A binder for this site must engage two kinds of surface at once: an extended N-terminal segment with exposed backbone groups and acidic side chains, and a helical face that mixes nonpolar residues with charged ones. The target is a HEAT repeat domain-containing protein from a Betaproteobacteria bacterium, possibly a single domain of it, and the binder is a 121-residue nanobody.

Target sequence: MESEETLRWPTNLDRPAIEQRIAQARAIAEKNGWQELVPLLSGLEGKPAAEIAKKVMAALDWLQTQPEQRQFALQLQMVALNLKNLKK

Starting nanobody: QVQLVESGGGLVQAGGSLRLSCAASGFTLSDNDVWWYRQAPGKEREWVAAIMGGDGSTWYADSVKGRFTISRDNAKNTVYLQMNSLKPEDTAVYYCNVLVPVNEGIVKQYWGQGTQVTVSA

Co-folded model of the target and the binder:
């Protein structure tokens, strides 16, 4: 395992771009029938970044039980990183 | 040169406690998100705790919530994972992981070499 990797993630998304990525993730969850995930990703537009982060982290926790969804989990991890940058 | 060195692993009986350390050199930990991951034999790597750069917000996986505490000592440039009420299912190699934004569209991810935690029944 390499001790260093380079990830091609946006690091400066604004609030509307973050909300769009969450909406895209919610649509994927709806299409796949992931009843546990859809509520966590719903109703987040305009909410405080800290509230959104709490929901995204809960979604990431649930996704750890779904090993074939690794790429989807990485998208949410990128969202969490960008939410932190908004708070700065 | 960025380095992460985990320490503090070992053999402990169920119900016991251990404190893991992740010492960083080559960058400032307090500015960056630090994640603890673990990988048990035959399982995929999973995150268990995170401390965010800046405000130090902490997050835990449900499987460890209430038992594990992540913390940061900025003077020592070190992050800790206090593990209490250990269970055999906590047996794994524990890794620290840092995500460092380096410019637009680029994040560098660094891993330590890992430290073994073994919890006997």
């Amino acid at each position: 395992m390499e001790s260093e990797e380079t990830l091609r993630w946006p690091t400066n998304l604004d609030r509307p771009a973050i909300e769009q990525r969450i909406a895209q993730a919610r649509a994927i969850a709806e299409k796949n029938g992931w009843q546990e995930l859809v509520p966590l990703l719903s109703g987040l537009e305009g909410k405080p970044a800290a509230e959104i982060a709490k929901k995204v982290m809960a979604a990431l926790d649930w996704l750890q039980t779904q090993p074939e969804q690794r790429q989807f989990a990485l998208q949410l991890q990128m969202v969490a990183l960008n939410l932190k940058n908004l708070k700065k | 040169q960025v380095q992460l060195v985990e320490s503090g692993g070992g053999l402990v009986q169920a119900g016991g406690s251990l404190r893991l350390s992740c010492a960083a050199s080559g960058f400032t930990l307090s500015d960056n998100d630090v994640w603890w991951y673990r990988q048990a034999p035959g399982k995929e790597r999973e995150w268990v705790a995170a401390i965010m750069g800046g405000d130090g917000s902490t997050w835990y996986a449900d499987s460890v919530k209430g038992r594990f505490t992540i913390s940061r000592d900025n003077a020592k440039n070190t992050v800790y994972l206090q593990m209490n009420s250990l269970k055999p299912e906590d047996t794994a190699v524990y890794y620290c992981n840092v995500l460092v934004p380096v410019n637009e569209g680029i994040v560098k991810q660094y891993w330590g070499q890992g430290t073994q935690v073994t919890v006997s029944a």

Residues are numbered sequentially along each chain, without an antibody numbering scheme. All structures and binding effects are computed, and none is measured. Each variant carries one nanobody mutation and is compared with the parent sequence, the best design up to that point.

The first mutation, I106L, alters a CDR3 isoleucine that rests against the target's Thr6 and Arg8. The modelled interface deteriorates. Leucine keeps the Arg8 contact but not that with Thr6, and nearby Gln109 loses touch with the target's Leu7. Its different branching may sit awkwardly along the strand, although the contacts do not establish a cause.

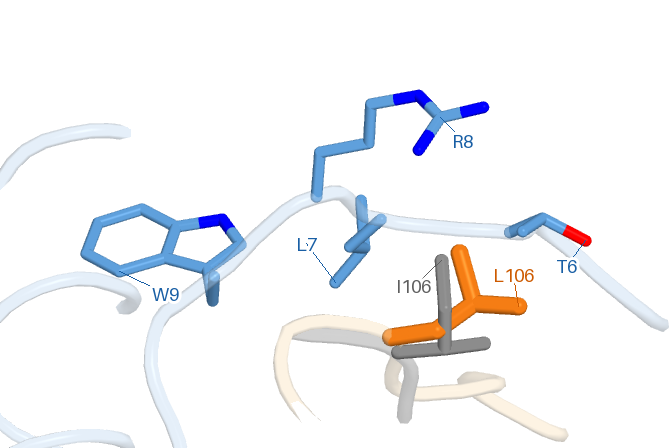
I106L beside target Thr6, Leu7, Arg8 and Trp9, with the old side chain in gray, the new one in orange and target residues in blue. Only one of the repeated predictions is pictured each time, with dashes for its possible hydrogen bonds; some don't hold up in repeat predictions, and the text doesn't count them.

W35M replaces a CDR1 tryptophan that lies against Met57 and Gln77 of the target helices. This variant is far less likely to bind, by the model, and no reliable pose emerges. A thin, flexible methionine probably cannot fill the space occupied by the broad indole ring.

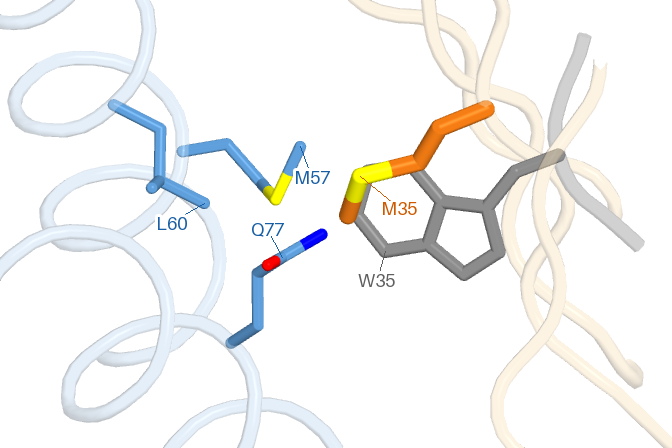
W35M with target Met57, Leu60 and Gln77.

In CDR3, Leu99 contacts the target's Trp9 and Leu81. L99E is expected to reduce affinity sharply. The complex cannot be placed with confidence, plausibly because a carboxylate in this nonpolar patch would give up water without finding a compensating charge.

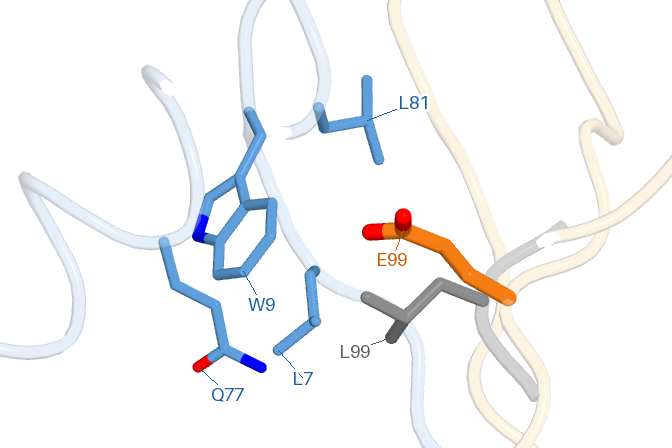
L99E laid onto the parent's pose, with target Leu7, Trp9, Gln77 and Leu81.

S57T changes a CDR2 serine that only grazes the target's Lys87. The modelled interface improves, and the variant becomes the parent sequence. Threonine makes no persistent target contact, while the binder's Met52 gains one with target Lys84 and its Glu104 loses one with Asn12. The benefit is probably indirect, perhaps through a β-branched residue steadying CDR2.

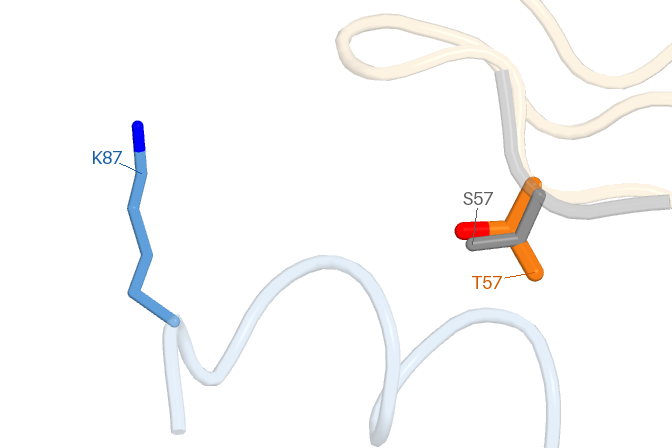
S57T with target Lys87.

Asp31 of CDR1 lies at the fringe of the site, just brushing the target's Lys84. With D31S, predicted binding is essentially unchanged, and the parent is kept. Serine is equally peripheral, suggesting that the charge here contributes little.

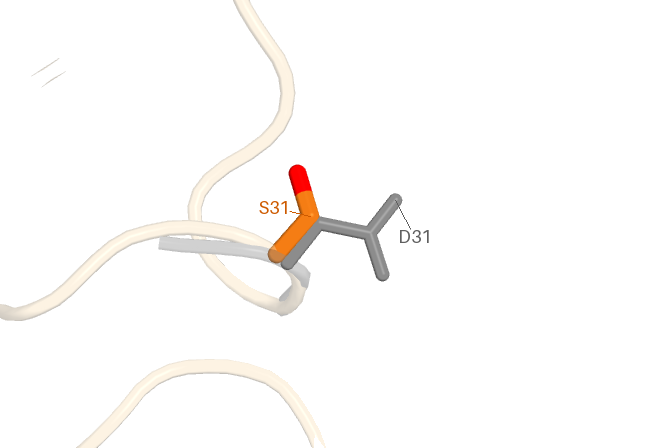
D31S, with no target residue close enough to be drawn.

G105E adds a side chain to a CDR3 glycine whose backbone hydrogen-bonds to that of the target's Trp9. The variant is predicted to bind more tightly and is carried forward. The Trp9 bond persists, the binder's Asn103 and Glu104 gain backbone-mediated hydrogen bonds to target Thr11, and its Asp55 forms a salt bridge with Lys87. The new carboxylate has no direct partner, so replacing a flexible glycine may help by ordering the loop.

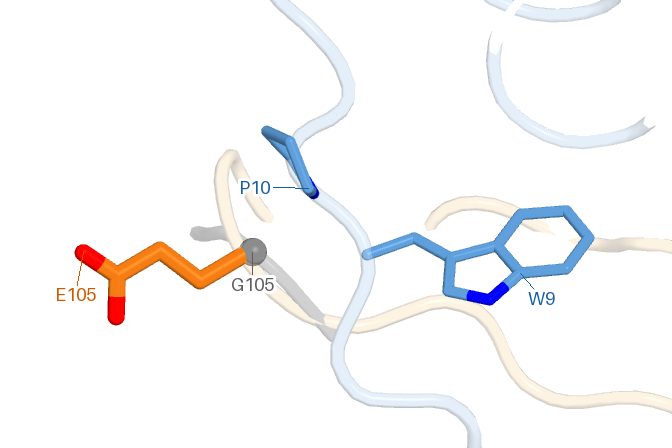
G105E with target Trp9 and Pro10.

The binder's Gln109 pairs backbone to backbone with the target's Glu5, makes a further hydrogen bond to it and touches Leu7. Q109S is expected to enhance affinity and joins the parent sequence. Serine retains the backbone pairing and fits against both residues. Elsewhere, the binder's Lys108 engages target Thr6 and Trp35 reaches Leu60, while Leu99 loses Leu81. Removing glutamine may let the paired strands settle differently, and its additional hydrogen bond appears dispensable.

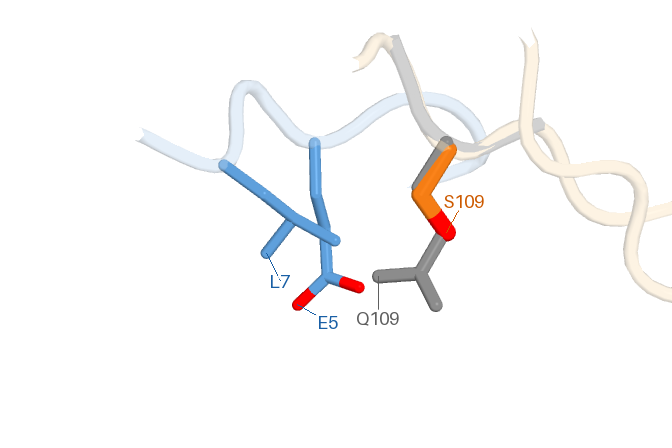
Q109S with target Glu5 and Leu7.

S109R puts a long, basic side chain in place of that serine, next to target Glu5 and Leu7. The modelled interface holds about level, so serine stays. Arginine keeps the backbone pairing and hydrogen-bonds to the target's Gln77, but the binder's Trp35 and Tyr37 lose their contacts with that residue. These changes may cancel, and small size alone evidently does not explain serine's advantage over glutamine.

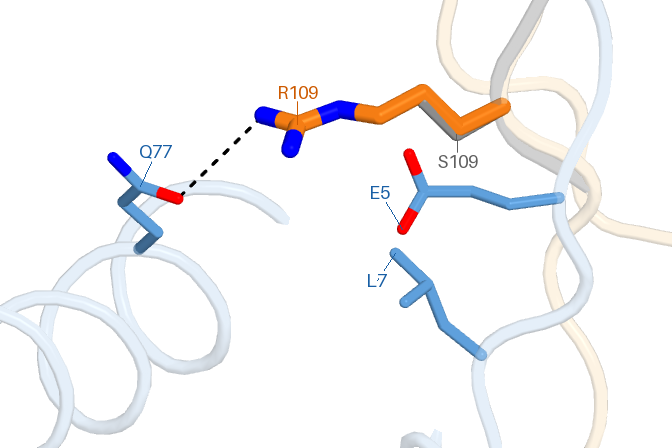
S109R with target Glu5, Leu7 and Gln77.

E105D shortens the CDR3 glutamate whose main chain bonds to the target's Trp9. The variant is about as likely to bind as its parent, by the model, and is not adopted. Aspartate preserves the bond, consistent with this position acting through its backbone rather than the reach of its side chain.

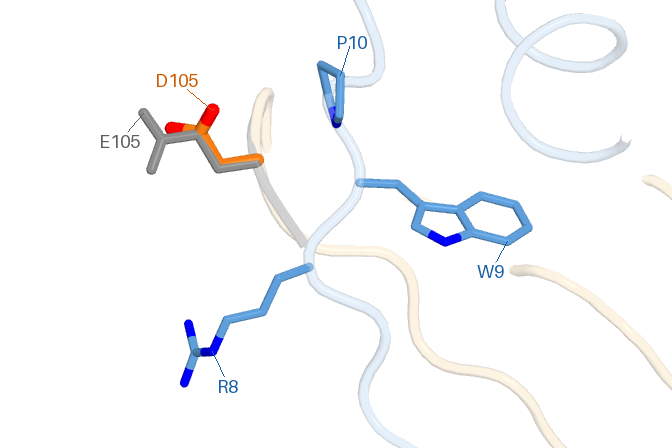
E105D with target Arg8, Trp9 and Pro10.

At the end of CDR3, Tyr110 lies against the target's Glu4. Y110W has little expected effect on affinity, and tyrosine is retained. Tryptophan makes the same contact, while framework Arg45 and Tyr95 lose theirs with target Met1. The larger ring seems to find no additional surface to cover.

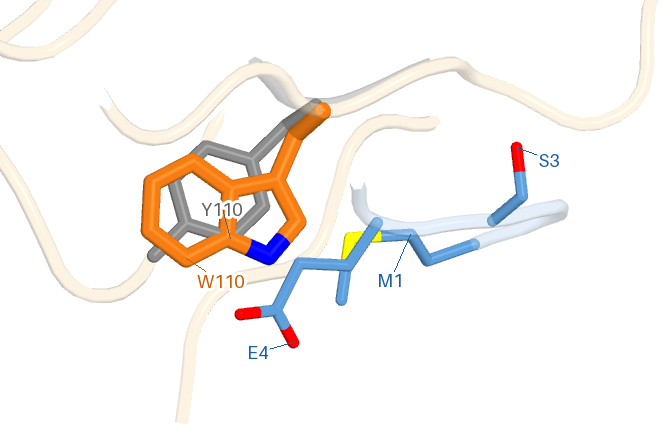
Y110W with target Met1, Ser3 and Glu4.

Y110R instead exchanges the ring beside target Glu4 for a positive charge. Predicted binding again stays about the same, as does the parent sequence. Arginine forms salt bridges with the target's Glu2 and Glu4, but the binder's Lys108 loses its own bridge to Glu4, and Ile106 loses a backbone bond to Trp9. The new charge may largely displace an existing interaction.

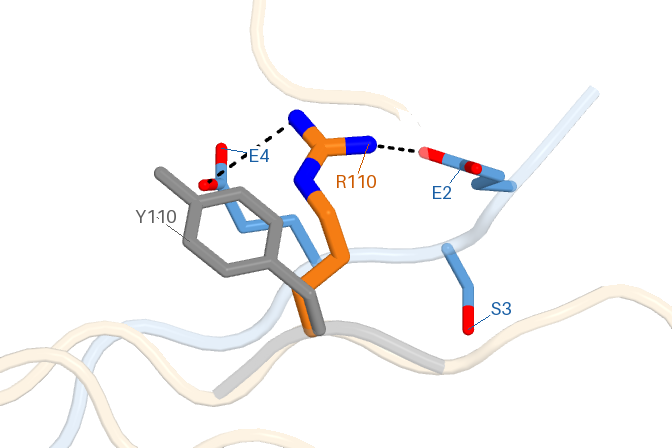
Y110R with target Glu2, Ser3 and Glu4.

In the current parent, Ile106 touches the target's Thr6 and Arg8 and also bonds to the Trp9 backbone. I106V neither improves nor weakens the modelled interface appreciably, and it is set aside. Valine keeps only the backbone bond, which suggests that the side-chain packing is worth little.

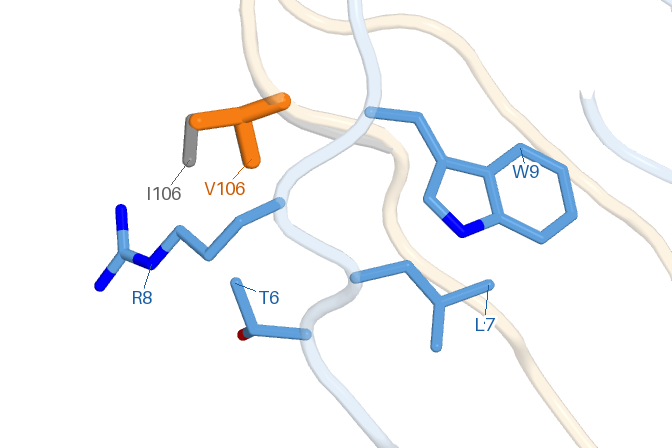
I106V with target Thr6, Leu7, Arg8 and Trp9.

The binder's Glu104 holds target Thr11 through backbone hydrogen bonds, and it both touches and hydrogen-bonds to Asn12. E104T is predicted to bind about as tightly, leaving the parent in place. Threonine keeps the Thr11 bonds and the contact with Asn12, but not the hydrogen bond to it, which therefore appears expendable.

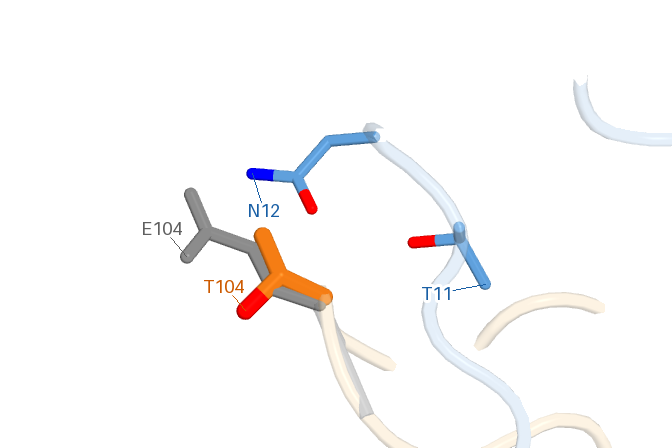
E104T with target Thr11 and Asn12.

K108R alters a CDR3 lysine that forms a salt bridge with the target's Glu4 and both hydrogen-bonds to and rests on Thr6. No real change in affinity is expected, and lysine stays. Arginine reproduces the polar interactions without the packing, so either basic residue seems to suit this acidic stretch.

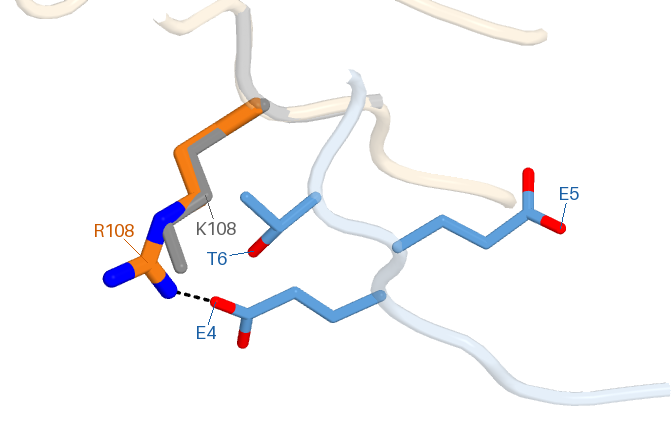
K108R with target Glu4, Glu5 and Thr6.

E104S trims the glutamate that contacts target Thr11 and Asn12 to a serine. The modelled interface is comparable to that of the parent, which is kept. Serine loses Asn12 entirely yet maintains the Thr11 bonds, again pointing to the main chain as the useful part of this residue.

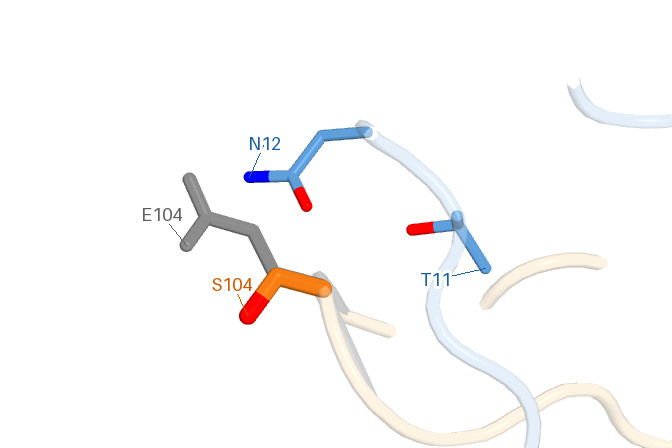
E104S with target Thr11 and Asn12.

I106S places a small polar residue where isoleucine meets the target's Thr6 and Arg8. By the model, binding is about equally likely, and the mutation is not carried forward. The backbone bond to Trp9 survives without the packing. Since valine and serine both shed the Thr6 contact harmlessly, its loss is unlikely to explain the leucine result, which may reflect shape or the earlier parent.

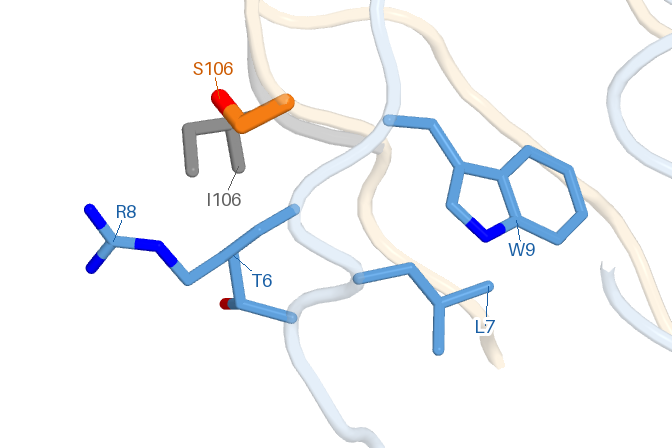
I106S with target Thr6, Leu7, Arg8 and Trp9.

Val107 of CDR3 pairs with the backbone of the target's Leu7, and its side chain nestles against Leu7 and Trp9. V107Y is predicted to bind more weakly, so valine remains. Tyrosine keeps the pairing and the Trp9 contact and reaches Thr11 and Leu81, but it no longer lies against Leu7. The binder's Leu99 also loses Trp9, and Ile106 loses Arg8. The bulky ring probably crowds a cluster that valine fits well.

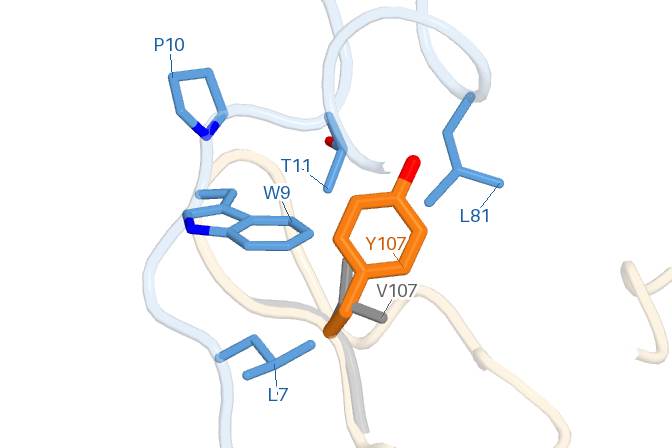
V107Y with target Leu7, Trp9, Pro10, Thr11 and Leu81.

The best design overall combines S57T, G105E and Q109S. Its modelled interface is confidently placed and greatly improved over that of the starting nanobody.

Final sequence: QVQLVESGGGLVQAGGSLRLSCAASGFTLSDNDVWWYRQAPGKEREWVAAIMGGDGTTWYADSVKGRFTISRDNAKNTVYLQMNSLKPEDTAVYYCNVLVPVNEEIVKSYWGQGTQVTVSA

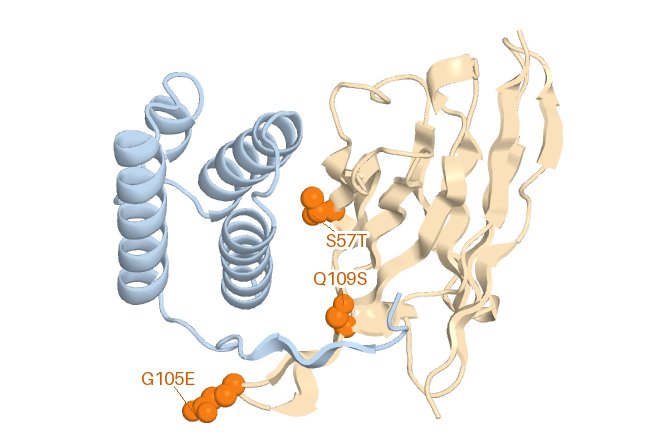
The final complex, with the target in pale blue, the binder in pale orange and side chains that differ from the start as orange spheres.

For this target, the predictions favor a binder whose CDR3 and adjoining framework, from Glu104 to Trp111, pair with the target backbone between Ser3 and Thr11. They also favor nonpolar anchors of suitable size: a broad aromatic at binder position 35 against target Met57, Leu60 and Gln77, and compact aliphatic residues at 99 and 107 against Trp9. The binder's Trp47 and Trp59 cover more of the helical face, and Asp33 and Asp55 pair with target Lys84 and Lys87, although these positions remain untested.

Around this core, the predictions prefer threonine to serine at binder position 57, an acidic residue to glycine at 105, and serine or arginine to glutamine at 109. Either lysine or arginine serves at 108, while positions 31, 104 and 110 tolerate the replacements tried without gain. The changes to avoid are methionine at 35, an acid at 99, a bulky ring at 107 and, at least in the starting background, leucine at 106.